# Design review: a minibinder for a bacterial acyltransferase

The starting design is a 65-residue minibinder that pairs two of its strands with the N-terminal region of a bacterial acyltransferase. The structures, and the binding outcomes drawn from them, are computed rather than measured.

Target sequence: MNTYPRLFEIKESAILMPNILFRFDVPRENDKCVFIGEDCIINCQFIFESRDGCIKIGNRSFINGGTRLISRTQITIGNDVTIAWGCTIYDHDSHSLNWEARVEDMKQQLADYRSGNNMVLNKNWDTVNSKPITIEDKVWIGFDSVILKGVTIGEGAVVGAKSVVTKDVEPWTVVAGNPARVIKRIDQERK

Starting design: GAILTVERLSRTSHLVTIRNGRIVVEIIFNMIRSAEVEPGDEPNVFRIRVIDVEGKEKTYDVDIQ

Predicted complex (target, then binder):
Amino acid sequence: MNTYPRLFEIKESAILMPNILFRFDVPRENDKCVFIGEDCIINCQFIFESRDGCIKIGNRSFINGGTRLISRTQITIGNDVTIAWGCTIYDHDSHSLNWEARVEDMKQQLADYRSGNNMVLNKNWDTVNSKPITIEDKVWIGFDSVILKGVTIGEGAVVGAKSVVTKDVEPWTVVAGNPARVIKRIDQERK
Amino acid sequence: GAILTVERLSRTSHLVTIRNGRIVVEIIFNMIRSAEVEPGDEPNVFRIRVIDVEGKEKTYDVDIQ
């Protein structure tokens, strides 16, 4: 009787900055869509443009303001991750490479808007590619960087500021640029 | 106690704000005609009831702990 879907699972020790925002462009049908572990400091926007999507953040991770996490499938961020200002982590293409499909999307958006509805109300997601993003432990993503669908950023990697990451990044490397390329390797601490 | 507010941003968009101690959570719901927020059945749980653009009611709990 009093069992309803829980939208979030956020550990008590996580610090949510006052300007944190969750945005649902359509009502959810799924259970929990945001998971935040222990001892995080989070100052970002969680954006769900479709009925699906899930964002998971591990422990002791830091996400600074202006960053947008936009999910239709899954974004997984590990432990001890640092994501600087103004990044975009986006697990789907938003639109099709097929221009005719984009024309249909625009017609639908105009119709929805003119009827007083959200512009993504009747969006056809079948023409949009989505693929999970994984940011492994100890990664540092420099400010204003973009992480695109399907990318795995390996443990301990560093993404230089204003980079666009379109392919997997090997652990313990520094990548930069658009598209991002390896610029050096990081010596790991011996354990 | 918690401070719970709902602000209508447009005909189909509403901002729910939950202040629970030092924690402030803002949630934007689109494609809904109305929203209400109230304390849930457990400490630090809050219940959000929305009426979507088709007139269907959906209810969610959020755990702010």

Binder strand 3 makes backbone hydrogen bonds to target Phe22 and Phe24, and its Ile27 rests against both rings and target Phe8. Strand 6 pairs with target Pro5 and Leu7 through binder Asp61. Around these strands, binder Glu42 and Asp63 form salt bridges with target Arg6, and binder Lys58 forms one with target Glu29.

## Mutant 1

With leucine in place of Arg11, leucine in place of Met31 and glutamine in place of Arg47, predicted binding is essentially unchanged. Loop residue 11 loses its hydrogen bond to the backbone of target Gly116. Leu31 keeps methionine's contacts with target Val26, Asn118 and Leu121 and adds Val120, while Gln47 still meets target Tyr4. Gains and losses may cancel, or each may matter little. The starting design remains the working design.

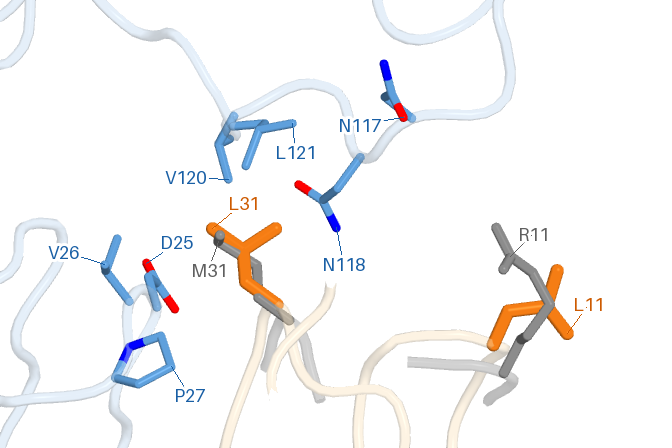
Leucines replace binder Met31 and Arg11, shown with target Val26, Asn118, Val120 and Leu121; old side chains are gray, new ones orange and target residues blue. Each close-up shows one of several predicted models, with close polar atoms joined by dashes; the text follows the consensus of the predictions, so the two can differ.

## Mutant 2

Glutamate in place of Val25 is predicted to bind far worse. This strand 3 valine lies against target Phe22, and the mutant cannot be placed reliably on the target. The likely cause is the cost of pressing a charge against a hydrophobic surface. Val25 stays.

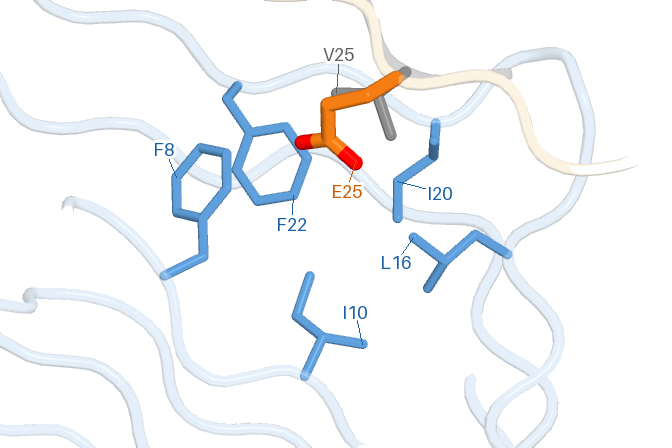
Glutamate replaces binder Val25, overlaid on the earlier pose near target Phe8, Ile20 and Phe22.

## Mutant 3

Tryptophan in place of Glu42 is predicted to impair binding. The loop gives up its salt bridge to target Arg6, and the large ring finds no lasting partner. Strand 3 gains contacts with target Ile20, but binder Tyr60 stops resting against target Arg28. The lost charge pair, the added bulk or both could be responsible. Glu42 is retained.

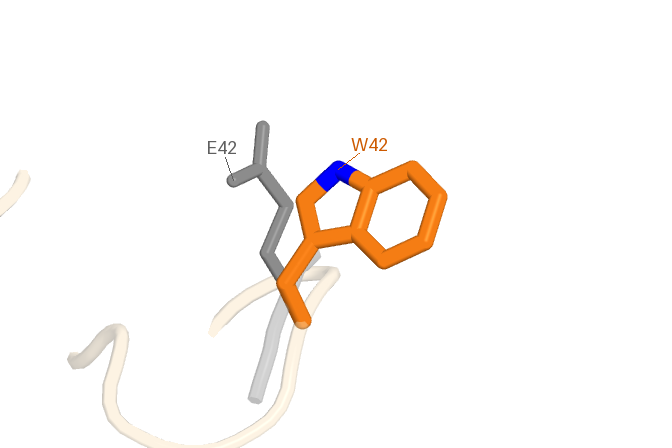
Tryptophan replaces binder Glu42, with the old binder overlaid on the new pose and no target residue near enough to draw.

## Mutant 4

Valine in place of Thr59 leaves predicted binding about level. Both side chains lean on target Tyr4 from strand 6. They have nearly the same shape, so threonine's hydroxyl seems to contribute little. The working design is unchanged.

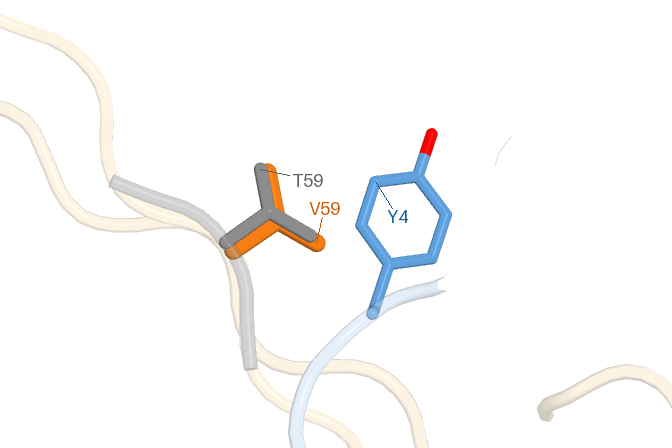
Valine replaces binder Thr59 beside target Tyr4.

## Mutant 5

Tyrosine in place of Phe29, isoleucine in place of Asp52 and alanine in place of Asp61 are together predicted to destabilize the complex. Tyr29 still meets target Phe24. Ile52, on strand 5, settles against target Pro27, while binder Lys58 loses that contact. Ala61 preserves the backbone pairing but trades target Tyr4 for Arg6. No single substitution can be blamed, and none is kept.

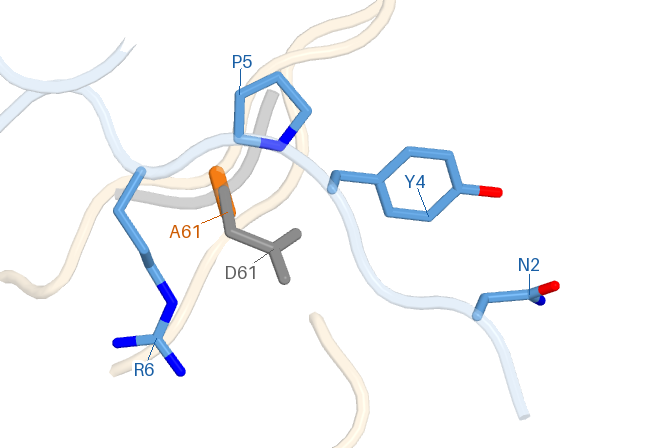
Alanine replaces binder Asp61 near target Tyr4, Pro5 and Arg6.

## Mutant 6

With glycine in place of Val25, predicted binding is much weaker. The contact with target Phe22 disappears, and glycine only grazes target Ile20. Farther away, binder Lys58 loses target Pro27 and Glu29. Glycine and glutamate both lack valine's hydrophobic, strand-favoring branch, which suggests that this is what the position needs. Val25 again stays.

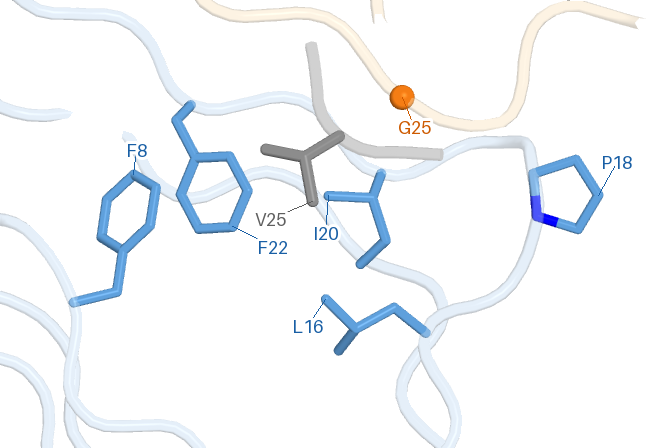
Glycine replaces binder Val25 near target Ile20 and Phe22.

## Mutant 7

Methionine in place of Arg47 is predicted to bind worse. This strand 5 position still touches target Tyr4, while binder Val45 loses target Arg6 and binder Val62 loses target Leu7. Mutant 1 shows the same losses, and also lacks this arginine, without a net penalty, so the contacts do not explain the result. Arg47 is kept.

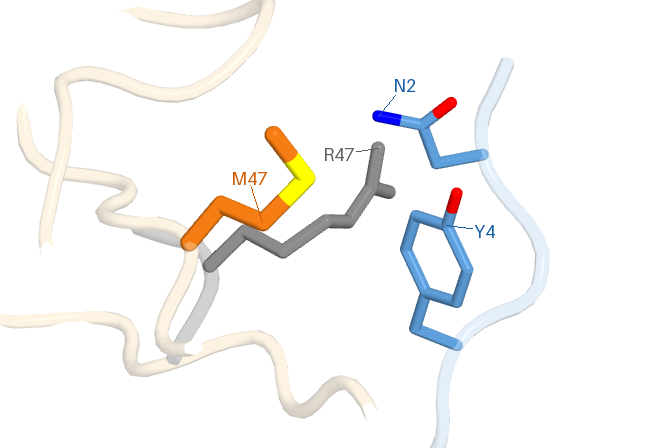
Methionine replaces binder Arg47 near target Asn2 and Tyr4.

## Mutant 8

Arginine in place of Ile23, isoleucine in place of Thr59 and glutamate in place of Asp63 are predicted to improve binding. On strand 3, Ile23 only brushes target Leu16. Arg23 lies along that leucine and hydrogen-bonds to the backbone of target Lys11, Glu12 and Ala14, a role suited to a long side chain tipped with donors. Ile59 maintains the contact with target Tyr4, and Glu63 the salt bridge to target Arg6. Arginine makes the most visible difference, though its effect is not isolated. All three substitutions enter the working design.

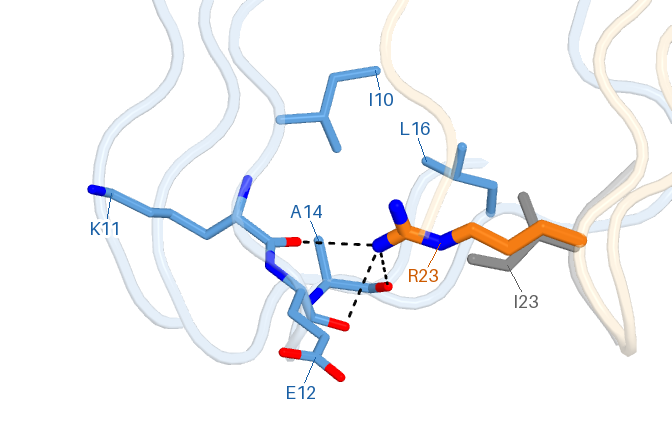
Arginine replaces binder Ile23 beside target Lys11, Glu12, Ala14 and Leu16.

## Mutant 9

Asparagine in place of Thr12, leucine in place of Ile59 and arginine in place of Tyr60 are predicted to destabilize the complex severely. No dependable bound arrangement emerges. In the working design, loop residue Thr12 skims target Gly116 and Asn118, and Ile59 meets target Tyr4. Tyr60 lies against target Leu7 and Arg28 and hydrogen-bonds to the latter's backbone. Exchanging that ring for a positive charge near a target arginine is a plausible cause, but the other substitutions may contribute. All are dropped.

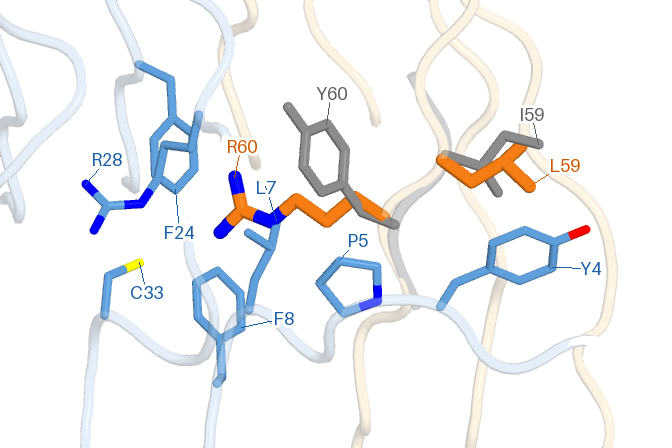
Arginine replaces binder Tyr60 and leucine replaces Ile59, overlaid on the earlier pose near target Tyr4, Leu7 and Arg28.

## Mutant 10

With serine in place of Met31, predicted binding is stronger. The loop residue gives up target Asn118 and Leu121, keeps Val26 and gains a hydrogen bond to the backbone of target Asp25. A short polar side chain just past strand 3 appears to be worth more than methionine's wider hydrophobic reach. Ser31 is carried forward.

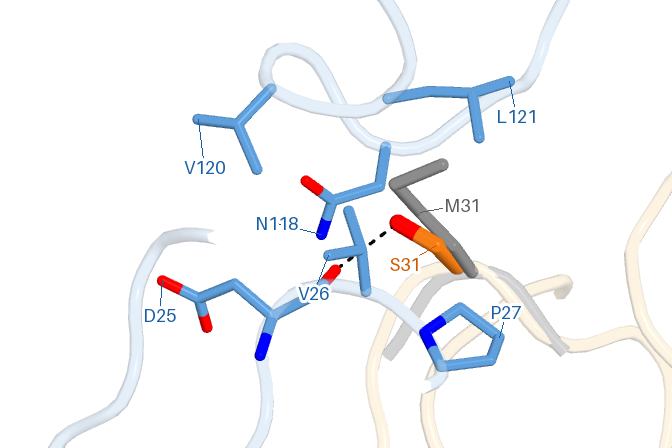
Serine replaces binder Met31 near target Asp25, Val26 and Leu121.

## Mutant 11

Valine in place of Ile59 makes no clear difference to predicted binding. Contact with target Tyr4 persists, although neighboring binder Tyr60 no longer rests against target Arg28. Together with mutant 4, this suggests that threonine, valine and isoleucine, all beta-branched, serve about equally. Ile59 remains.

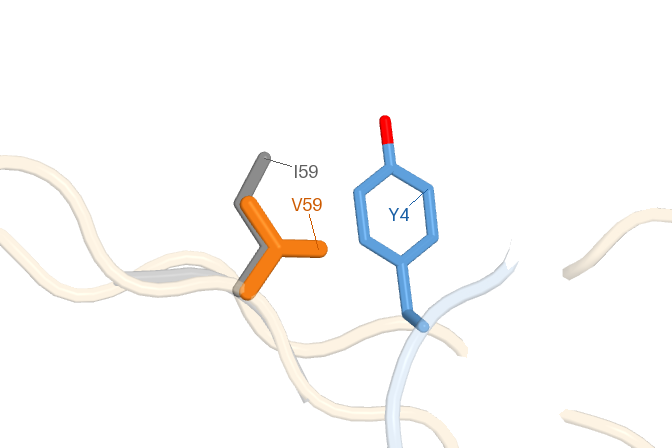
Valine replaces binder Ile59 beside target Tyr4.

## Mutant 12

Alanine in place of Val53 is predicted to bind about as well as the working design. The smaller loop residue still reaches target Leu121, and binder Thr12 and Ile32 pick up target Asn117 and Pro27, respectively. Valine's extra bulk seems dispensable, but the substitution is not adopted.

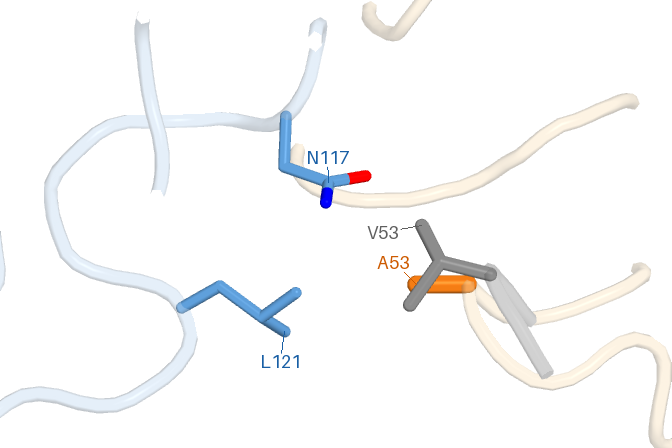
Alanine replaces binder Val53 near target Asn117 and Leu121.

## Mutant 13

Leucine in place of Ile27, arginine in place of Ser31 and tryptophan in place of Glu42 are predicted to impair binding greatly. Leu27 touches the same target phenylalanines as isoleucine. Arg31 exchanges the hydrogen bond to target Asp25 for one to the backbone of target Leu121, and brings its charge close to target Arg51. Trp42 again removes a salt bridge to target Arg6. Tryptophan is unfavorable alone in mutant 3, and charge repulsion may deepen the loss, though leucine cannot be cleared. None is kept.

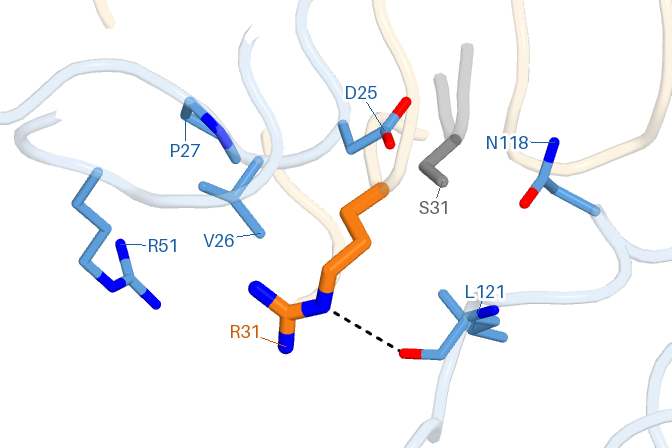
Arginine replaces binder Ser31 near target Asp25, Val26, Arg51 and Leu121.

## Mutant 14

With alanine in place of Val24, leucine in place of Ile28 and aspartate in place of Glu42, predicted binding holds roughly steady. Position 24 stays at the fringe of the interface. Leu28 loses target Leu21 but retains target Arg23 and the strand 3 backbone pairing. The shorter Asp42 has no stable link to target Arg6, so that salt bridge appears expendable here, and its loss alone may not explain the tryptophan results. The working design stands.

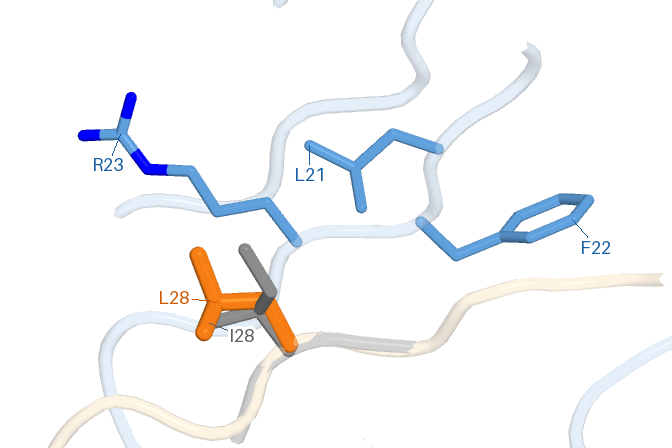
Leucine replaces binder Ile28 near target Leu21, Phe22 and Arg23.

## Mutant 15

Valine in place of Ile32, leucine in place of Val50 and phenylalanine in place of Lys58 are predicted to stabilize the complex. All three gather around target Pro27. Loop residue Val32 turns a glancing contact into a firm one, and Leu50 on strand 5 just reaches the proline. On strand 6, Phe58 covers target Pro27 and Arg28, while binder Lys56 takes over the salt bridge to target Glu29. Binder Arg23 and Tyr60 lose some packing. Better hydrophobic enclosure of the proline may explain the gain, which belongs to the group as a whole. All three are kept.

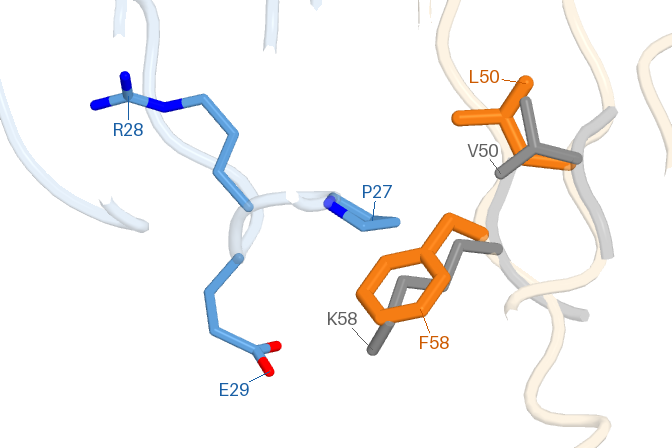
Phenylalanine replaces binder Lys58 and leucine replaces Val50 near target Pro27, Arg28 and Glu29.

## The final design and what the target wants

Mutant 15 is the best design overall, combining Arg23, Ser31, Val32, Leu50, Phe58, Ile59 and Glu63. It is predicted to bind far better than the starting design, and its interface is modelled with confidence.

Final design: GAILTVERLSRTSHLVTIRNGRRVVEIIFNSVRSAEVEPGDEPNVFRIRLIDVEGKEFIYDVEIQ

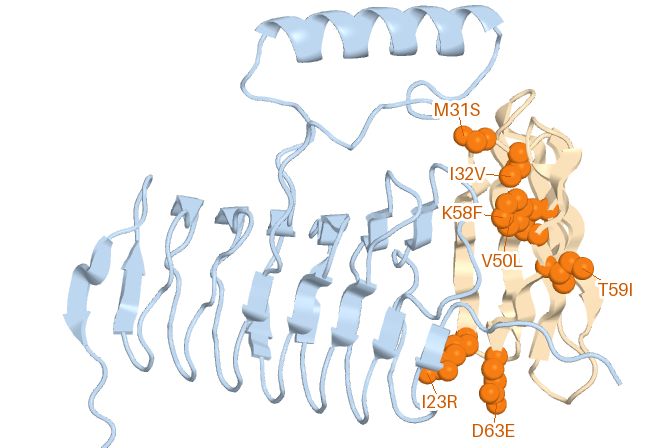
The final complex, with the target pale blue, the binder pale orange and side chains that differ from the start as orange spheres.

The predictions favor a binder that pairs one strand with target Phe22 and Phe24 and another with target Pro5 and Leu7, covering the nearby rings with hydrophobic side chains. Binder Val25 is the clearest requirement. Ile27, Phe29 and Tyr60 also sit in this core and are sensible to retain, although none is tested alone.

At the edges, the predictions favor a small hydrogen-bonding residue at binder position 31. As parts of combined substitutions, they also favor arginine at 23, reaching the target backbone at Lys11, Glu12 and Ala14, and hydrophobic residues at 32, 50 and 58 around target Pro27. An acid at binder position 63 complements target Arg6, and position 59 accepts any of the beta-branched residues.

The predictions argue against glutamate or glycine at binder position 25, tryptophan at 42 and methionine at 47. Less certainly, they warn against arginine at 31 or 60, where it would approach the target's own arginines.